# Tuning a minibinder against an IrrE N-terminal-like domain-containing protein

The target, an IrrE N-terminal-like domain-containing protein or one domain of it: MSRRKNKGAKVIWRKLGKERAWGQATIGENLIEIDPRLGAKRQLEVLCHEQGHLTFPEKTEAEIDRLGKDLANLLWAQNYRRVLISPNSKPPRIS

The starting 86-residue minibinder: MDKLINKFKNVSPETKKAIKALYKEFSEDQRKILEKNIEDFNKKGPDDVEIEASEKPGKAYVEIRQKSTGKSVRFYPNSGKIIFRH

Predicted complex (target, then binder):
Amino acid sequence: MSRRKNKGAKVIWRKLGKERAWGQATIGENLIEIDPRLGAKRQLEVLCHEQGHLTFPEKTEAEIDRLGKDLANLLWAQNYRRVLISPNSKPPRIS
Amino acid sequence: MDKLINKFKNVSPETKKAIKALYKEFSEDQRKILEKNIEDFNKKGPDDVEIEASEKPGKAYVEIRQKSTGKSVRFYPNSGKIIFRH
Repeated sequence: MSRRKNKGAKVIWRKLGKERAWGQATIGENLIEIDPRLGAKRQLEVLCHEQGHLTFPEKTEAEIDRLGKDLANLLWAQNYRRVLISPNSKPPRIS
Repeated sequence: MDKLINKFKNVSPETKKAIKALYKEFSEDQRKILEKNIEDFNKKGPDDVEIEASEKPGKAYVEIRQKSTGKSVRFYPNSGKIIFRH
């Protein structure tokens, strides 16, 4: 049996200018899309926000905004960062 | 649904008719999420809410947008997709 459906949302990092959005969540596909032109902390906040919609599609925008901001602030303060890996680079050190 | 939609005086009778028709095609889960989001987006009053609908075959949807924040949610009855944007 496949367990990949339990690993969490699929995240696609792409420009969302035509959608006029910084992020979007698609219920039914367990999908998050985020515009990578956002600053790193804003990317984290949007990621948390969209996951909130996938987890709690019936909660209000105010509740999801609070969850996303609180989670992003916590994770950022604990030095969690998104790492982009290229063939010729080393991963950044967390410090 | 009629009770929720009739609050939006800025929505044409034609659009209200389309929404009611598409609502019948939504799953129980989609209807529940739709109604909750209409109520949520309407917290600053109906003037802050835009509602759009299309009955084009294969591309039918209902979309709710909150003017003050630019946030929106769109419901596709055929695929079951619900897309939150901000």

The binder's fourth strand pairs, backbone to backbone, with a target strand spanning Trp22 to Ile27, and reaches the target's helical His49, Glu50 and His53. The binder's third helix and third strand face an acidic target stretch from Pro57 to Asp65.

All structures and binding outcomes here are computed predictions, not laboratory measurements. Each round mutates the parent sequence, the best binder design so far, and only improvements are carried forward.

## Round 1: D29L+K36M

In the binder's third helix, Asp29 has no lasting target contact and Lys36 grazes target Glu58. Would D29L+K36M make the complex more or less stable?

Prediction: More stable, so both mutations are kept. Leu29 meets target Glu58 and Met36 lies against Glu58 and Lys59, although binder Asp40 loses a hydrogen bond. Nonpolar side chains probably suit the carbon stems of these charged loop residues.

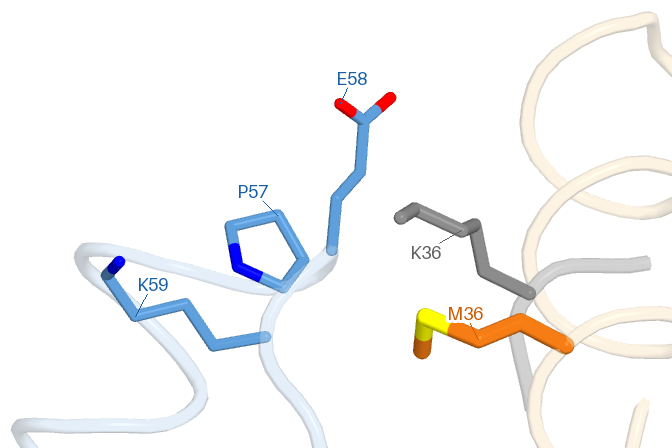
K36M beside target Pro57, Glu58 and Lys59, with the old side chain gray, the new one orange and target residues blue. Throughout, dashed lines are the polar contacts of just the one model drawn; the text goes by what most predictions agree on, which may be fewer bonds.

## Round 2: K32R+I33D+K71H

Binder Lys32 and Lys71 form salt bridges with target Glu58 and Glu61 respectively, while Ile33 touches target Pro57. Should K32R+I33D+K71H bind worse than the parent sequence?

Prediction: Yes, far worse. No reliable pose emerges. Adding an acid and removing a positive charge plausibly suits this acidic surface poorly.

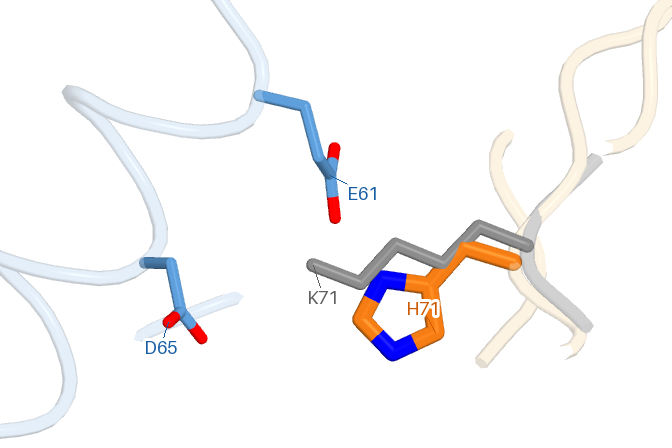
K71H with target Glu61 and Asp65.

## Round 3: I82V

On the binder's pairing strand, Ile82 meets target Ile27 through both backbone and side chain. Is I82V expected to keep, gain or lose binding?

Prediction: Likely to keep it, and the parent sequence stands. Valine preserves both interactions, suggesting that a slightly smaller branched side chain suffices.

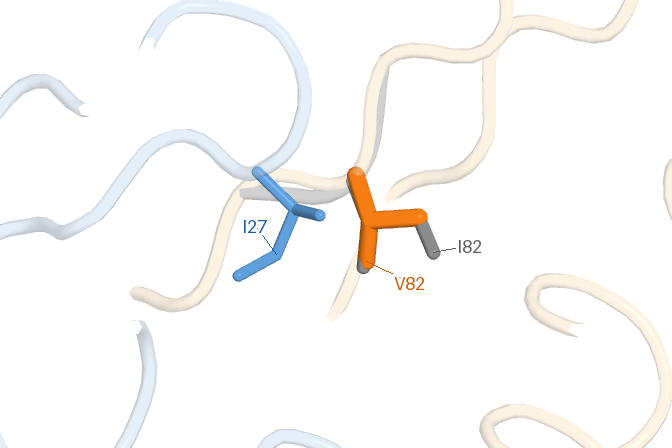
I82V with target Ile27.

## Round 4: N37Y+I82G

Binder Asn37, in the third helix, has no regular target partner, while Ile82 rests against target Ile27. Would N37Y+I82G raise or lower the complex's stability?

Prediction: Lower it. Tyr37 hydrogen-bonds to target Glu61, but Gly82 keeps only backbone pairing and binder Lys32 loses its salt bridge. Glycine's flexibility and missing side chain may weaken the strand.

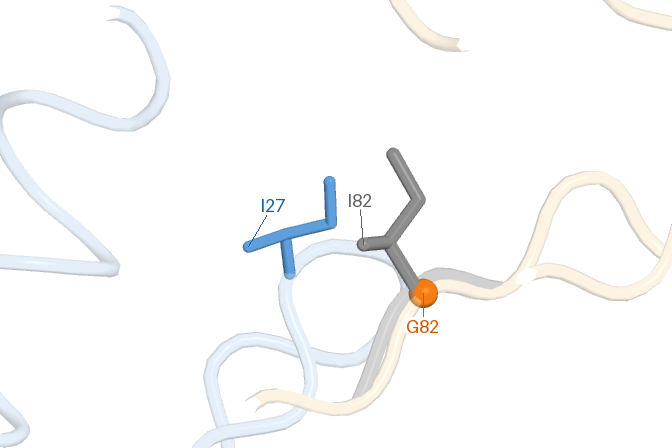
I82G with target Ile27.

## Round 5: I82Y+F84H

Binder Ile82 and Phe84 both touch target Ile27, and Phe84 also meets target His53. Should I82Y+F84H bind worse than the parent sequence?

Prediction: Yes, worse. Tyr82 still reaches Ile27, but His84 does not. Thinner nonpolar cover there may outweigh the hydrogen bonds gained elsewhere.

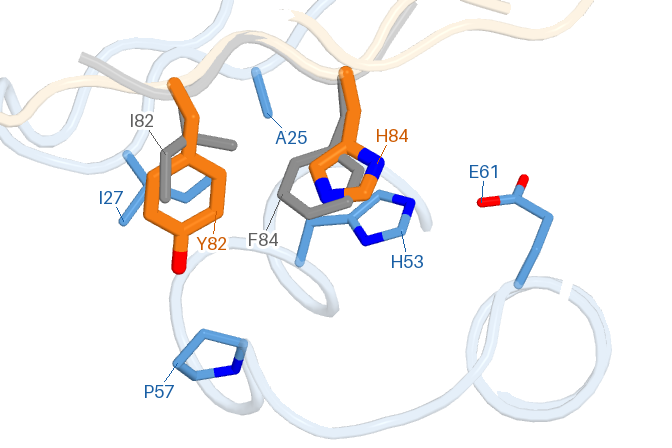
I82Y+F84H with target Ala25, Ile27 and His53.

## Round 6: K81F+I83D

Binder Lys81 touches target Thr26 and forms a salt bridge with Glu29, while Ile83 covers target Gln24 and Thr26. Is K81F+I83D likely to keep, gain or lose binding?

Prediction: Likely to lose it. Phe81 trades the salt bridge for contact with target Gly28, and Asp83 hydrogen-bonds to Thr26 instead of covering it. Aspartate, a poor strand former, may be responsible, though neither mutation is tested alone.

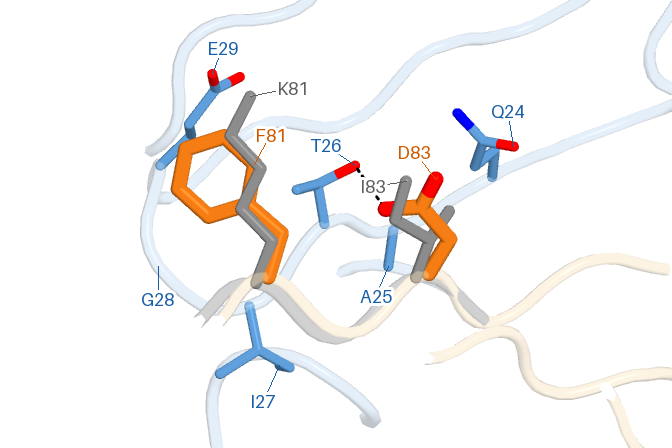
K81F+I83D along target Gln24 to Glu29.

## Round 7: F84L+R85F

Binder Phe84 touches target Ile27 and His53, while Arg85 meets target Glu19 and hydrogen-bonds to Gln24. With F84L+R85F, would the complex be more or less stable?

Prediction: Less stable. Leu84 keeps the same partners, while Phe85 adds target Ala21 but cannot hydrogen-bond to Gln24, a possible reason for the decline.

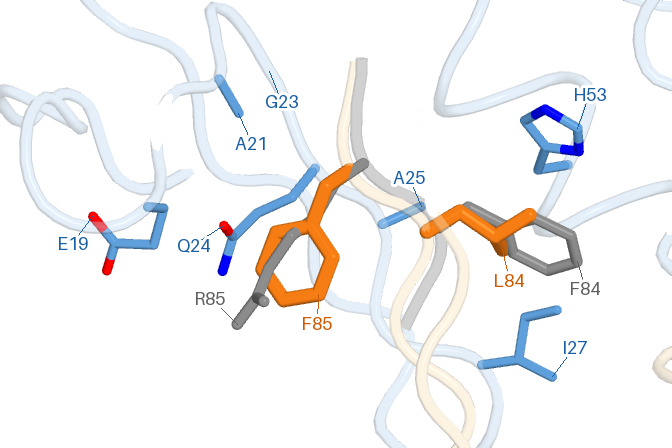
F84L+R85F with target Glu19, Ala21, Gln24, Ile27 and His53.

## Round 8: F41L+F84L+R85Q

Binder Phe41, in the third helix, makes no lasting target contact, while Phe84 and Arg85 sit as just described. Should F41L+F84L+R85Q bind worse than the parent sequence?

Prediction: No, about the same, so it is not adopted. Gln85 retains the hydrogen bond to target Gln24, which supports the explanation for round 7. Other shifts blur the comparison: binder Glu50 and Glu63 gain salt bridges to target Arg20, while binder Lys32 loses its own.

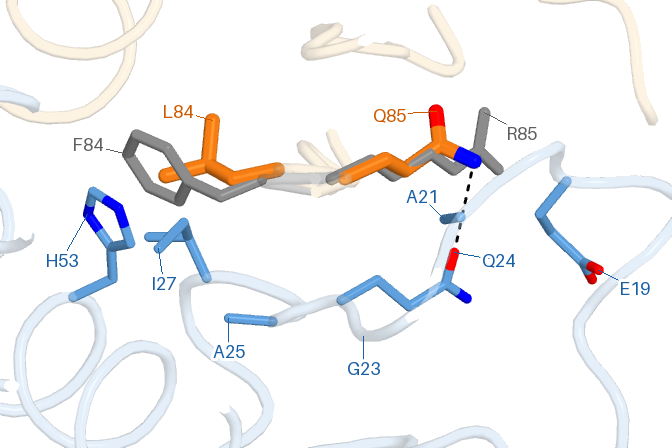
F84L+R85Q with target Glu19, Gln24, Ile27 and His53.

## Round 9: M36K+D40A+I82L

Binder Met36 lies against target Glu58 and Lys59, Asp40 against target Thr60, and Ile82 against target Ile27. Is M36K+D40A+I82L expected to keep, gain or lose binding?

Prediction: Likely to lose a great deal. Leu82 keeps its contacts, but Lys36 shifts to Thr60 and the Glu58 backbone, and Ala40 only brushes Thr60. Binder Leu29 and Lys32 both release Glu58, suggesting a loosened helix.

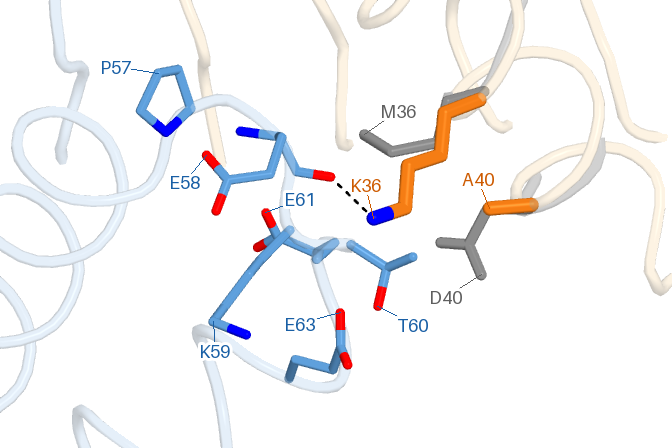
M36K+D40A beside target Pro57 to Glu61.

## Round 10: K32Y

Binder Lys32 lies along target Glu58 and pairs with its charge. Would K32Y leave the complex more or less stable?

Prediction: About equally stable, so Lys32 stays. Tyr32 touches Glu58 without a salt bridge, and binder Leu29 slips away. The ring's contact apparently makes up for these losses.

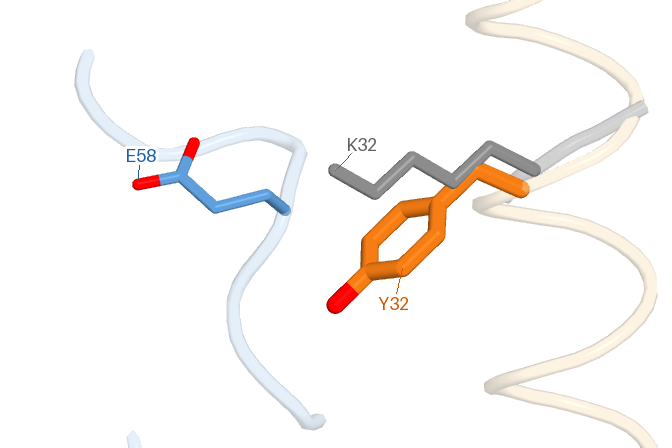
K32Y with target Glu58.

## Round 11: L29M+I82N+R85K

Binder Leu29 touches target Glu58, Ile82 target Ile27, and Arg85 target Glu19 and Gln24. Should L29M+I82N+R85K bind worse than the parent sequence?

Prediction: Yes, far worse. The binder cannot be placed with confidence, so contacts offer no explanation. Polar asparagine facing nonpolar Ile27 is one suspect.

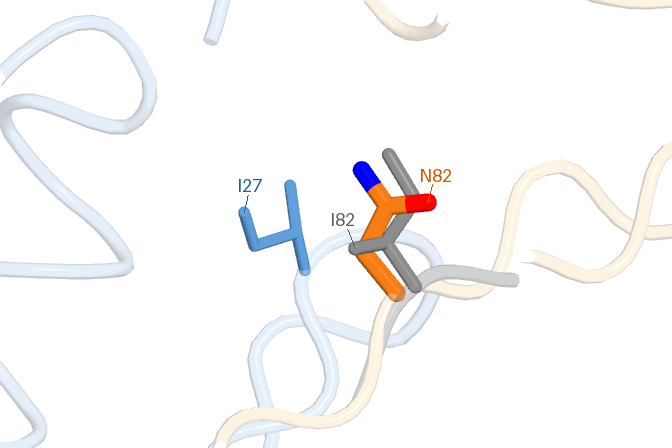
I82N with target Ile27.

## Round 12: I82F+R85I

Binder Ile82 sits against target Ile27, and Arg85 hydrogen-bonds to target Gln24. Is I82F+R85I likely to keep, gain or lose binding?

Prediction: Likely to lose heavily, with no dependable pose. Phenylalanine may crowd Ile27, and isoleucine's side chain cannot hydrogen-bond, but their effects cannot be separated.

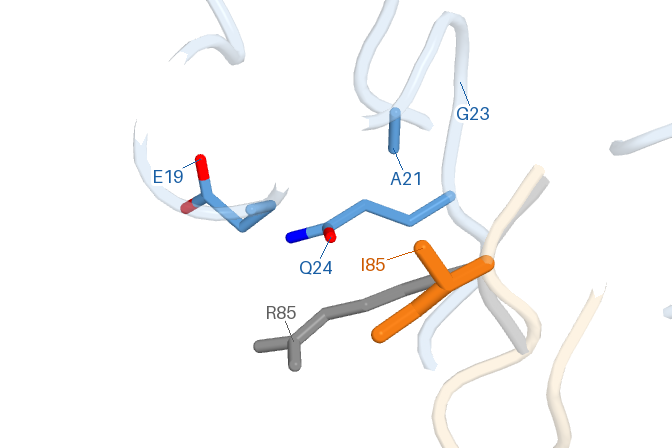
R85I with target Glu19, Ala21, Gly23 and Gln24.

## Round 13: M36Q+I83F

Binder Met36 covers target Glu58 and Lys59, and Ile83 covers target Gln24 and Thr26. Would M36Q+I83F make the complex more or less stable?

Prediction: Much less stable. Gln36 hydrogen-bonds to the Glu58 backbone but leaves Lys59, while Phe83 keeps the same partners. These modest changes do not explain so large a drop.

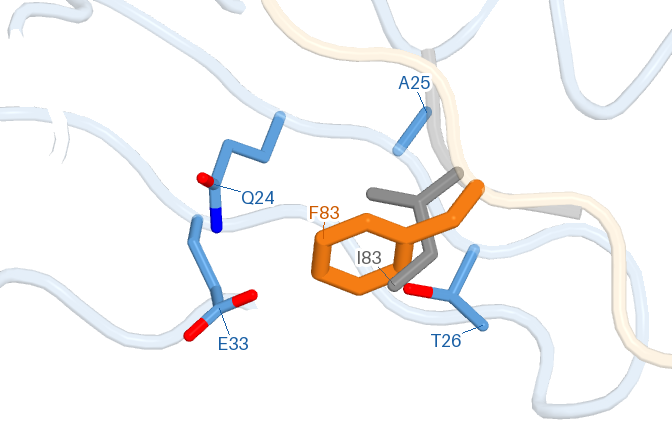
I83F with target Gln24, Ala25 and Thr26.

## Round 14: K32R+I64V+K81L

Binder Lys32 and Lys81 form salt bridges with target Glu58 and Glu29 respectively, while Ile64, in the binder's second strand, lacks a steady target partner. Should K32R+I64V+K81L bind worse than the parent sequence?

Prediction: No, it should bind better, and all three mutations are kept. Arg32 retains its bridge, Leu81 lies across target Thr26, Gly28 and Glu29, and binder Ile33 now reaches Glu58. Broader packing may repay the lost Glu29 bridge, though no single mutation can be credited.

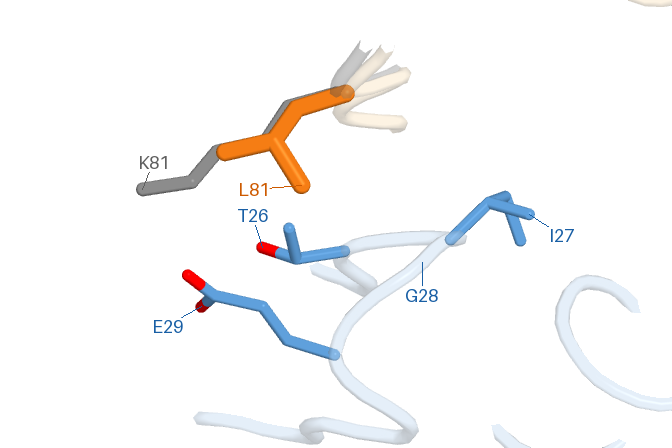
K81L along target Thr26 to Glu29.

## Round 15: N42A

Binder Asn42, in the third helix, has no persistent target contact. Is N42A expected to keep, gain or lose binding?

Prediction: Likely to keep it, leaving the parent sequence unchanged. Alanine finds no partner either, presumably because this position lies outside the interface.

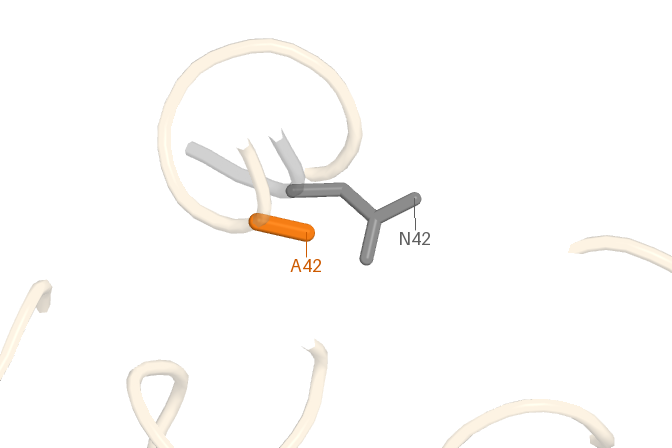
N42A, with no target residue near enough to draw.

## Round 16: R32Y+L81Y+F84I

Binder Arg32 pairs with target Glu58, Leu81 touches target Thr26, Gly28 and Glu29, and Phe84 spans target Ile27 and His53. Would R32Y+L81Y+F84I raise or lower the complex's stability?

Prediction: Lower it sharply. Tyr32 touches Glu58 and Tyr81 hydrogen-bonds to Glu29, but Ile84 misses Ile27. Binder Leu29, Ile33 and Asp40 also shed contacts, so helix and strand may both fit less well.

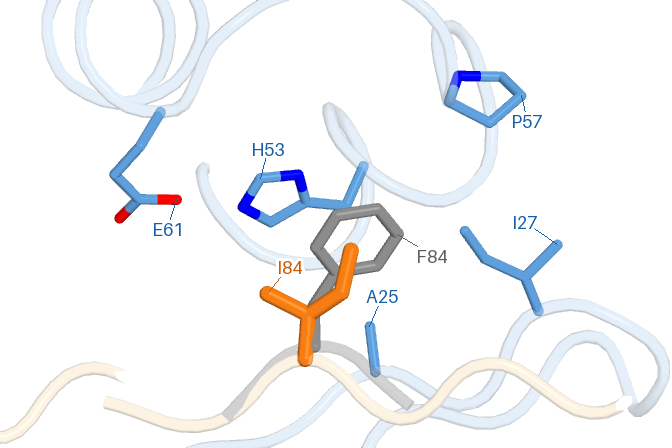
F84I with target Ala25, Ile27 and His53.

## Round 17: R32D

Binder Arg32 meets the target through its salt bridge with Glu58. Should R32D bind worse than the parent sequence?

Prediction: Yes, worse. Asp32 makes no lasting contact. Since uncharged tyrosine is tolerated in round 10, the likely cause is lost contact or repulsion from Glu58, beyond the missing bridge itself.

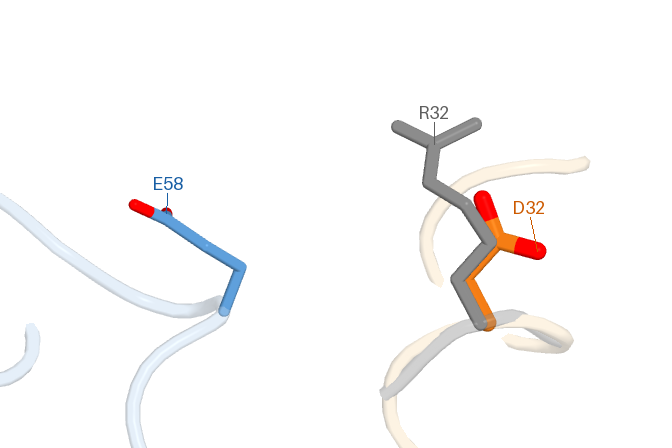
R32D with target Glu58.

## Round 18: H86S

The binder's terminal His86 pairs with the backbone of target Trp22 and Gly23, leans on target His49 and Glu50, and hydrogen-bonds to that glutamate. Is H86S likely to keep, gain or lose binding?

Prediction: Likely to gain, and the mutation is kept. Ser86 preserves the backbone pairing and hydrogen-bonds to both His49 and Glu50. A small hydroxyl probably fits this polar spot more easily than a ring.

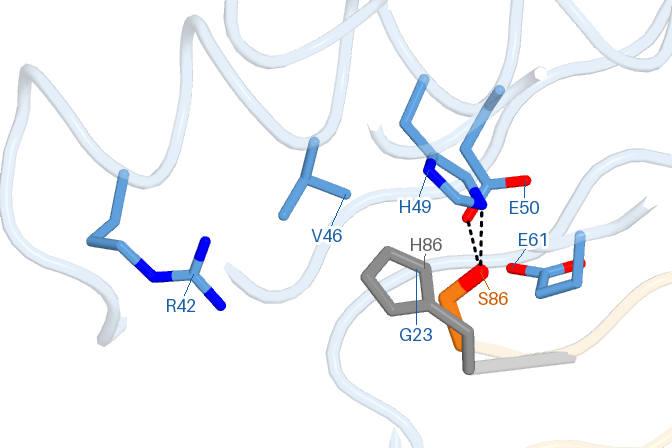
H86S with target Gly23, His49 and Glu50.

## Round 19: R32A+K71E

Binder Arg32 forms a salt bridge with target Glu58, as Lys71 does with target Glu61 and Asp65. With R32A+K71E, would the complex be more or less stable?

Prediction: Far less stable, with no trustworthy pose. Neither replacement can form those bridges, and Glu71 probably repels the target's acids.

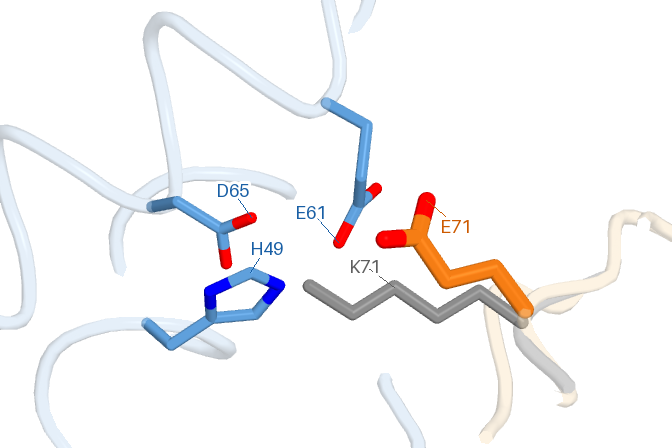
K71E, laid onto the parent sequence's pose, with target His49, Glu61 and Asp65.

## The resulting design

The best design carries D29L+K32R+K36M+I64V+K81L+H86S, from rounds 1, 14 and 18. It is predicted to bind far better than the start, with a confidently modelled interface, although binder Arg65 sits near the like charge of target Arg20.

Its sequence: MDKLINKFKNVSPETKKAIKALYKEFSELQRRILEMNIEDFNKKGPDDVEIEASEKPGKAYVEVRQKSTGKSVRFYPNSGLIIFRS

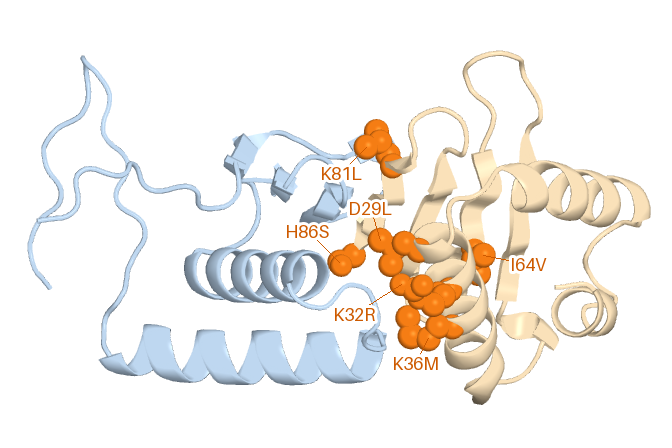
The final complex, target pale blue and binder pale orange, with side chains that differ from the start as orange spheres.

## What this target wants from a binder

The predictions favor a binder strand, positions 81 to 86, paired with the target's strand. Binder Leu81 and Ile83 cover target Thr26 and its neighbours, while isoleucine or valine at 82 and phenylalanine at 84 cover target Ile27. Leucine at 84 is tolerated in one combination. Position 85 appears to want a hydrogen-bond partner for target Gln24, such as arginine or glutamine, and 86 does better with serine beside target His49 and Glu50.

Along the acidic stretch, the predictions favor nonpolar binder residues at 29, 33 and 36, a side chain at 32 that reaches target Glu58, and lysine at 71 facing target Glu61 and Asp65.

They disfavor aspartate at binder position 32. Less certainly, because the evidence comes from combined mutations, they also disfavor acids at 33, 71 or 83, polar residues at 36, glycine, asparagine or aromatic rings at 82, side chains at 84 that miss target Ile27, and nonpolar residues at 85.